A histidine in a strand of the target, a DUF3024 domain-containing protein from Betaproteobacteria, sat at the centre of the site where a nanobody was modelled to bind. All structures and binding effects described here were computed, and none was measured.

Target sequence: MAVARLPSLLKPANPLVSERELTRRRIARALGERKRYRYVKPAVTTTEEGWLITSPCCSRNVDPDGGVIDIARLSRHEGEWSLLARDASRSGWLIHATATRLEALLKILCEDEERVFWP

Starting nanobody: QVQLVETGGGLVQAGGSLRLSCAASGNTHFLNRMGWFRQAPGKQRELVAAIDGRGSTTYADSVKGRFTISRDNTKGSVYLQMNSLKPEDTAVYYCAAFFSISDSVKKVYWGRGTQVTVSS

Folding the sequences together gives this model.
Amino acid sequence: MAVARLPSLLKPANPLVSERELTRRRIARALGERKRYRYVKPAVTTTEEGWLITSPCCSRNVDPDGGVIDIARLSRHEGEWSLLARDASRSGWLIHATATRLEALLKILCEDEERVFWP
Amino acid sequence: QVQLVETGGGLVQAGGSLRLSCAASGNTHFLNRMGWFRQAPGKQRELVAAIDGRGSTTYADSVKGRFTISRDNTKGSVYLQMNSLKPEDTAVYYCAAFFSISDSVKKVYWGRGTQVTVSS
Repeated sequence: MAVARLPSLLKPANPLVSERELTRRRIARALGERKRYRYVKPAVTTTEEGWLITSPCCSRNVDPDGGVIDIARLSRHEGEWSLLARDASRSGWLIHATATRLEALLKILCEDEERVFWP
Repeated sequence: QVQLVETGGGLVQAGGSLRLSCAASGNTHFLNRMGWFRQAPGKQRELVAAIDGRGSTTYADSVKGRFTISRDNTKGSVYLQMNSLKPEDTAVYYCAAFFSISDSVKKVYWGRGTQVTVSS
């Protein structure tokens, strides 16, 4: 082997997008492809516990900080995905469904047959 | 449609014991896992213990060795034996049932909850 050392200028490219950001984009894409609840313009935010889906609020119950309501949360733990809904008291979150594949939960969220998520 | 009813909560002195029961009624076809969660005021609901149809159990670290979950598959019932109770165990305890709705998806149903209060 004739090579003494590699030049320091040859560094691996840094990843431009984290796994958490890639997941955020997958969620946002699925929401953009939904056929129901098109009157809502949701946002997807990465959080410490996973991902939060919110909507601007037009409700007469005005939030002084911006009028944003929570629609759903998604989280992942040890290969298992969880889709969370707000509880009836609005004090926290309840596991609505779990799945091994994110896409299965996104289908449940977007269709919302039980009318649990979307205003 | 599945309904879950919890019983067995109450007030108990620290060091004491309680046994919670939860019965699932309605269509229990494809019932997979059952478990207990708890929620203290101002906190998120957290897992306490879970058990699947084969008897495999999971416990939160904070209750391991003190709480025992068990299940009667013929009745669709789950039980939580809570020993050596501490004031920190004070919470509303909720029964949860996981139903397999596809190969990869489970739907979760929740009970109304039962209050457990541990006095010092």

That histidine was H96. The binder's CDR3 loop lay alongside it, with S104, K106 and V108 making backbone-to-backbone hydrogen bonds to target T100, T98 and H96, respectively. Binder V108 also rested against target I95 and H96, while K107 leaned on H96 and formed a salt bridge with target E114. From the binder's framework, F37 touched target I95, R45 touched target L94, and W110 hydrogen-bonded to the I95 backbone. Each round changed the parent, meaning the best design so far, and was compared with it.

Bearing the V108W substitution in CDR3, the binder of round 1 was predicted to bind the target less strongly. Tryptophan kept the valine's contacts, reached target A97 and T98, and hydrogen-bonded to T98, while binder K106 gained a salt bridge with target E80. These added contacts did not explain the loss, and valine stayed.

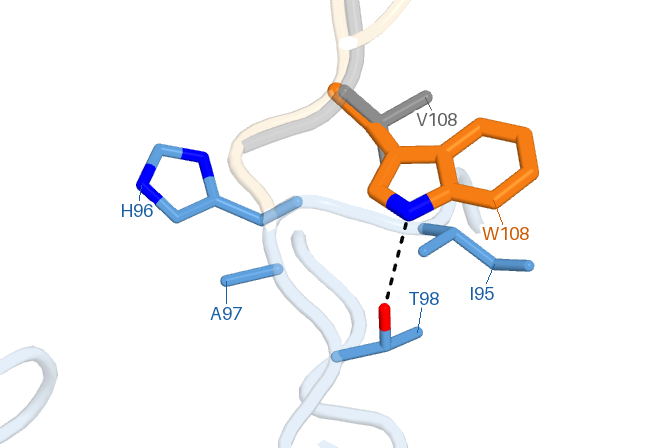
Binder change V108W beside target I95, H96, A97 and T98, with the old side chain in gray, the new one in orange and target residues in blue. Each close-up shows one of several predicted models, with close polar atoms joined by dashes; the text goes by what most predictions agree on, which may be fewer bonds.

In round 2, the CDR3 changes V105S and K107I greatly weakened predicted binding. Valine had grazed target T98, A99, A104 and I108, and lysine had paired with target E114. The variant could not be placed reliably on the target. Losing either a nonpolar contact or a charge pair might have hurt, but their effects could not be separated.

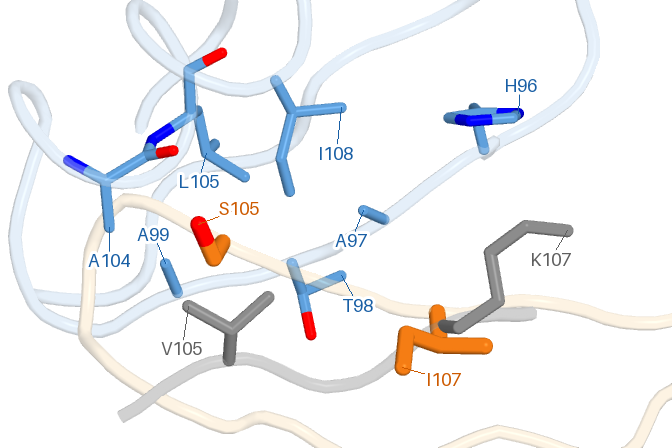
K107I and V105S, overlaid on the parent's pose, near target H96 to A99, A104, L105 and I108.

Edited by V105N alone in round 3, the binder was expected to bind far less strongly. Again no dependable binding geometry emerged. Since the valine faced a largely nonpolar patch, a polar amide probably suited it poorly. Even a lightly touching residue could evidently matter.

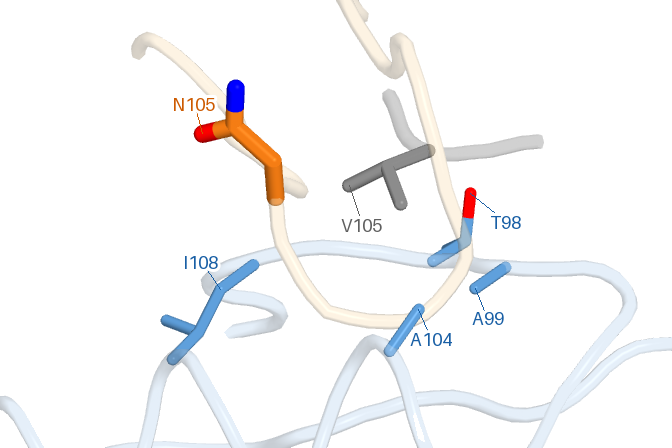
V105N, overlaid on the parent's pose, near target T98, A99, A104 and I108.

Bearing K107R, the binder of round 4 was predicted to bind more strongly. Arginine preserved the lysine's packing against target H96 and its salt bridge with E114, and added hydrogen bonds to the histidine's backbone and side chain. Its flat guanidinium group offers more donors than lysine's amine, which plausibly let it serve both target residues better. This design became the parent.

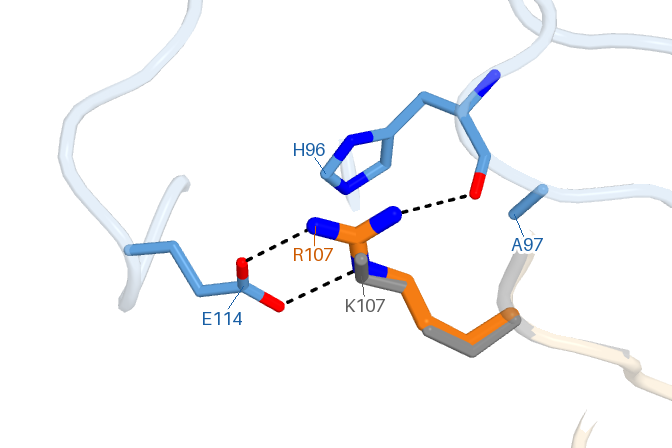
K107R with target H96, A97 and E114.

In round 5, the CDR3 changes V105Q, R107N and V108F sharply weakened computed binding. The binder shifted on the target. Glutamine lay against target A99 and phenylalanine retained the contacts of V108, but asparagine only brushed target H96, A97 and I108, without the arginine's hydrogen bonds or salt bridge. That loss was a likely contributor, though no change was isolated.

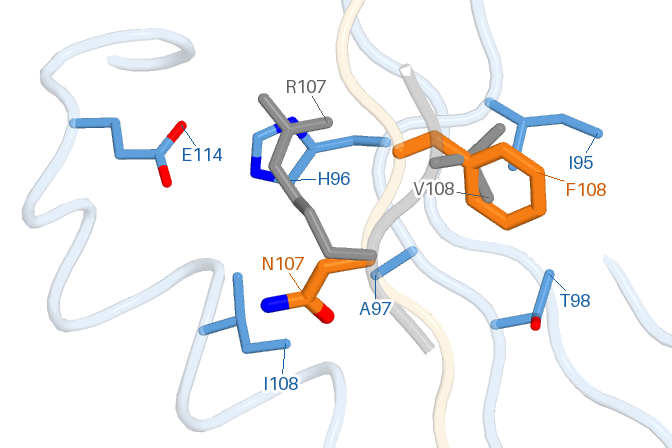
V108F and R107N with target I95 to T98, I108 and E114.

When edited by K106F, R107S and V108L in round 6, the binder was expected to bind much less strongly. Its placement was too uncertain for new contacts to be read. In the parent, this CDR3 stretch held target T98, H96 and I95, and a short, neutral serine could hardly have replaced arginine opposite E114.

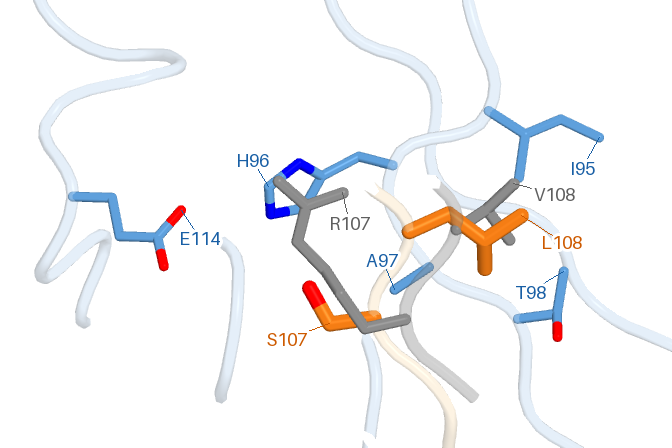
V108L and R107S with target I95 to T98 and E114.

Carrying S104P, R107Y and V108I in CDR3, the binder of round 7 was predicted to bind far less strongly. Proline, which has no backbone NH, lost the serine's hydrogen bond to target T100. Tyrosine lay against target H96, A97 and I108 but gave up the arginine's polar bonds. Isoleucine kept the backbone bond to H96 while packing only against I95. A new contact between binder V105 and target I108 apparently did not compensate.

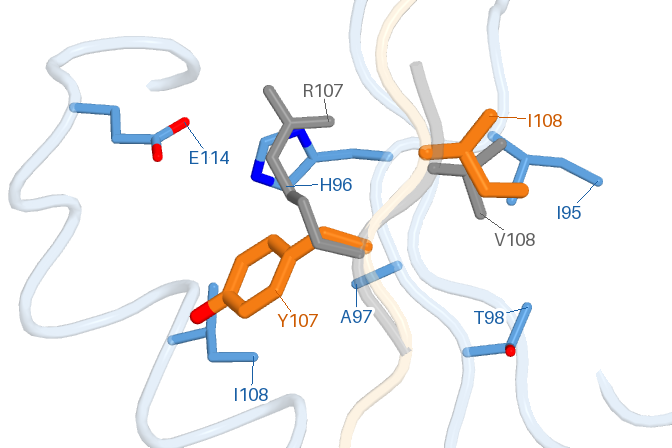
R107Y and V108I with target I95 to T98, I108 and E114.

In round 8, the CDR3 pair S104Q and R107M weakened modelled binding. Glutamine kept the backbone bond to target T100 and reached target R101, and binder R45 gained a salt bridge with target D87. Methionine covered target H96 and A97 without the arginine's hydrogen bonds or its link to E114, suggesting that a long side chain alone was not enough there.

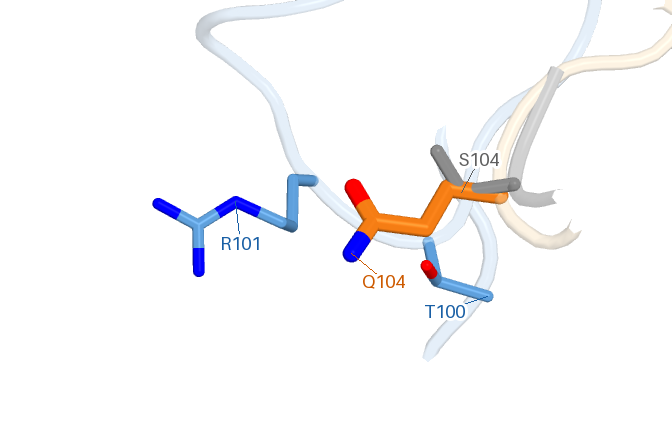
S104Q with target T100 and R101.

With the CDR3 changes F98K and V108P in round 9, the binder was expected to bind much less strongly. No trustworthy arrangement of the complex was found. Binder F98 had only skimmed target T98, whereas V108 had paired with the H96 backbone. Proline could have disrupted that pairing, although the new lysine might also have contributed.

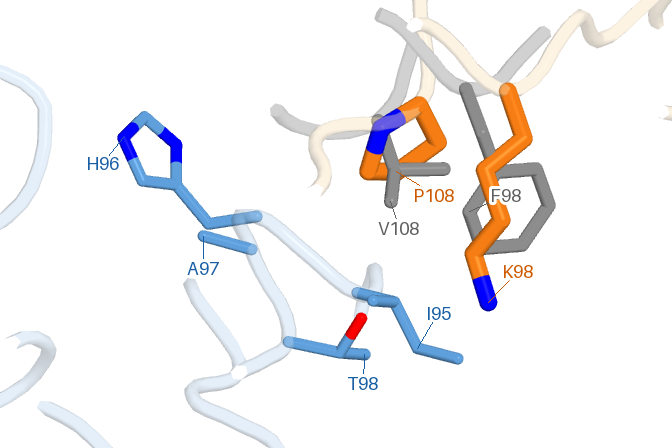
V108P and F98K with target I95, H96, A97 and T98.

Bearing V105F, the binder of round 10 was predicted to bind far less strongly. Where valine had made glancing contact, the ring pressed against target A97, L105 and I108. Binder R45 also paired with target D87, and binder S104 settled against target T100. The contacts gave no clear cause, but together with V105N, the result suggested that this position needed a side chain both small and nonpolar.

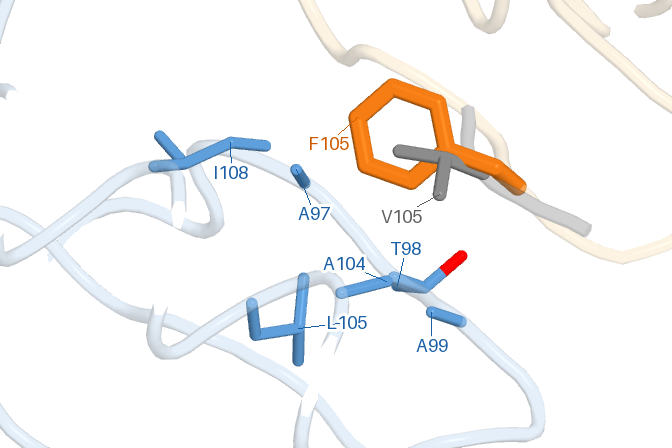
V105F with target A97, T98, A99, A104, L105 and I108.

In round 11, R54G in CDR2 and K106S in CDR3 strengthened predicted binding. Position 54 had no stable contact with the target before or after, and serine kept the lysine's backbone bond to target T98. Elsewhere, R33 in the binder's CDR1 gained a salt bridge with target E80. Removing positive charges may have favored that pairing, but neither change could be credited alone. Both passed into the new parent.

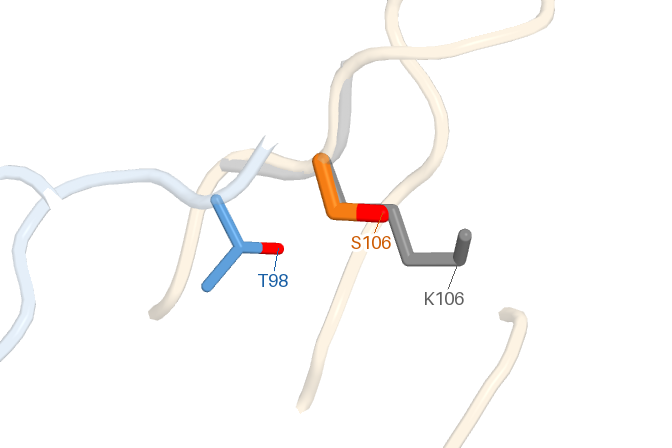
K106S with target T98.

Edited in round 12 by T28I in CDR1 and by F98W and D103P in CDR3, the binder was expected to bind more strongly. Positions 28 and 103 made no lasting target contact in either form, and tryptophan skimmed target T98 as phenylalanine had. The contacts therefore left the gain unexplained, though proline might have stiffened the loop. All three changes were carried forward.

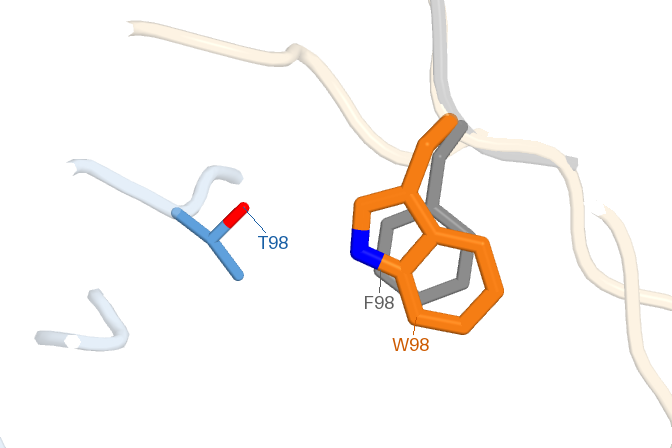
Binder F98W with target T98.

Bearing S104L, the binder of round 13 was predicted to bind with roughly unchanged strength. In this parent, serine both rested against target T100 and bonded to its backbone. Leucine lost the packing but kept the hydrogen bond, which suggested that the main chain mattered more here than the side chain. The parent was retained.

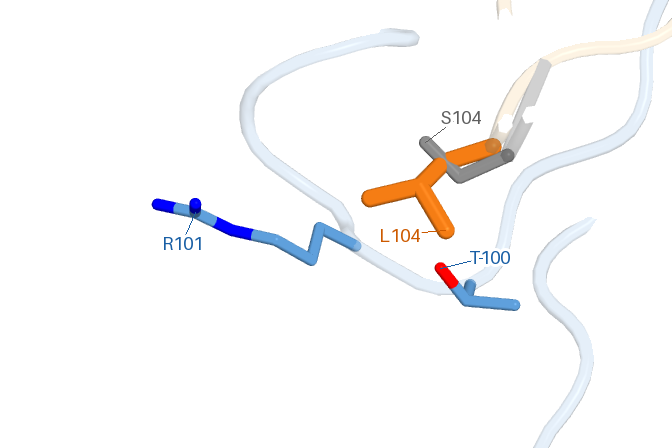
S104L with target T100 and R101.

In round 14, the CDR3 changes S106T, R107K and V108T greatly weakened computed binding. Both threonines kept the backbone pairing, and lysine still reached target E114. However, position 107 lost its hydrogen bond to the target H96 backbone, and position 108 no longer packed against that histidine. Binder R33, F37 and V105 also lost their respective contacts with target E80, I95 and A99. Together, conservative changes seemed to loosen much of the interface.

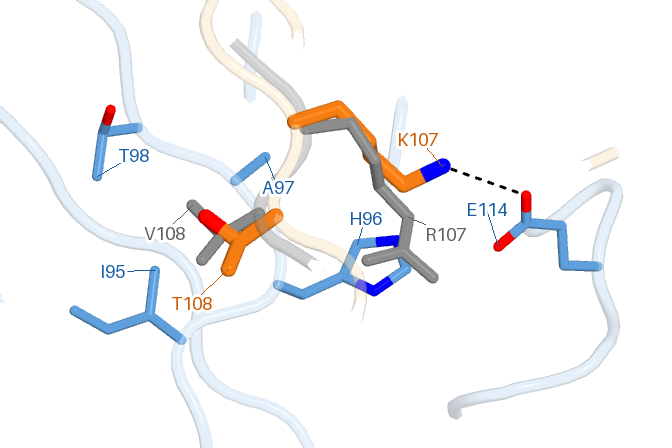
V108T and R107K with target I95 to T98 and E114.

When edited by V108H in round 15, the binder was expected to bind far less strongly. Histidine kept the backbone bond and the contact with target I95, but traded packing against H96 for packing and a hydrogen bond at target T98. Binder R33, F37 and R45 lost their contacts with target E80, I95 and L94. As with tryptophan, a larger ring reaching T98 may have fitted less well than compact valine.

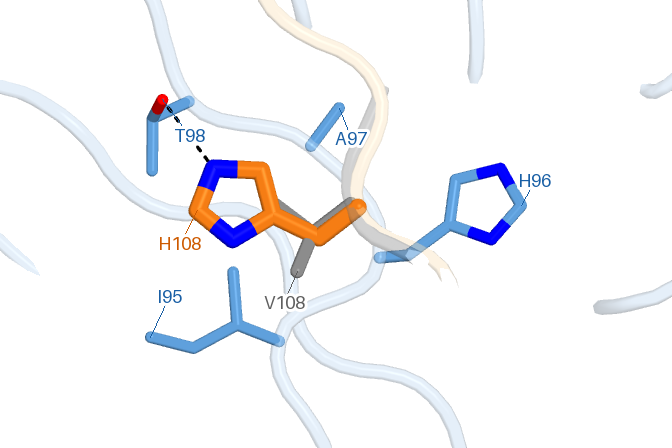
V108H with target I95, H96, A97 and T98.

Bearing S104T, the binder of round 16 was predicted to bind about as strongly as the parent. Threonine reproduced the serine's backbone bond and packing at target T100, consistent with the tolerance seen for leucine. Serine stayed.

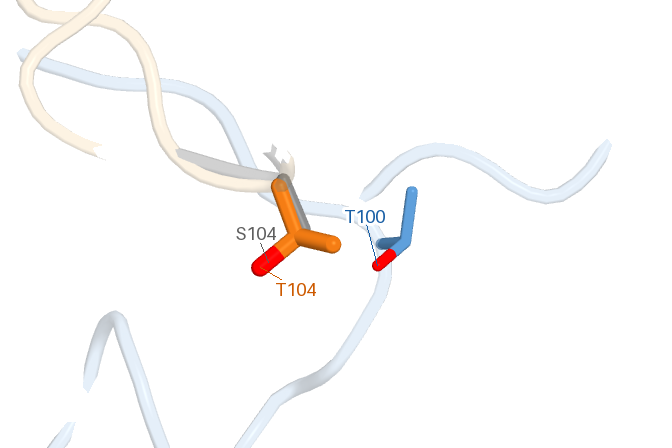
S104T with target T100.

The best design overall was the one from round 12, which carried T28I, R54G, F98W, D103P, K106S and K107R. It was predicted to bind far more strongly than the starting nanobody, and its interface was modelled with confidence.

Final nanobody: QVQLVETGGGLVQAGGSLRLSCAASGNIHFLNRMGWFRQAPGKQRELVAAIDGGGSTTYADSVKGRFTISRDNTKGSVYLQMNSLKPEDTAVYYCAAWFSISPSVSRVYWGRGTQVTVSS

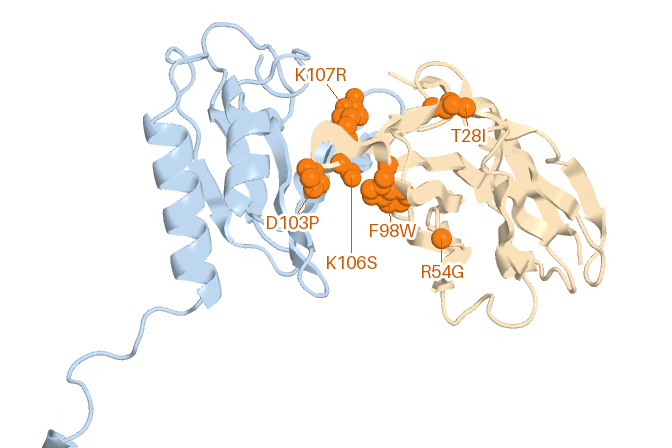
The whole final complex, with the target in pale blue, the binder in pale orange and side chains that differ from the start as orange spheres.

Against this target, the predictions favored a CDR3 whose positions 104, 106 and 108 paired backbone to backbone with target T100, T98 and H96. Around that core, binder F37, R45 and W110 covered target L94 and I95, while R33 and R45 supplied positive charges for target E80 and D87, although none of these binder positions was varied.

Among side chains, the predictions favored arginine at binder position 107, engaging both target H96 and E114, and small, nonpolar valines at 105 and 108. Position 104 accepted serine, threonine or leucine, and serine sufficed at 106. They disfavored polar or bulky replacements for the valines, as well as every combination that removed the charge at 107 or put proline at 104 or 108. Extra contacts from a larger side chain were no assurance of stronger predicted binding.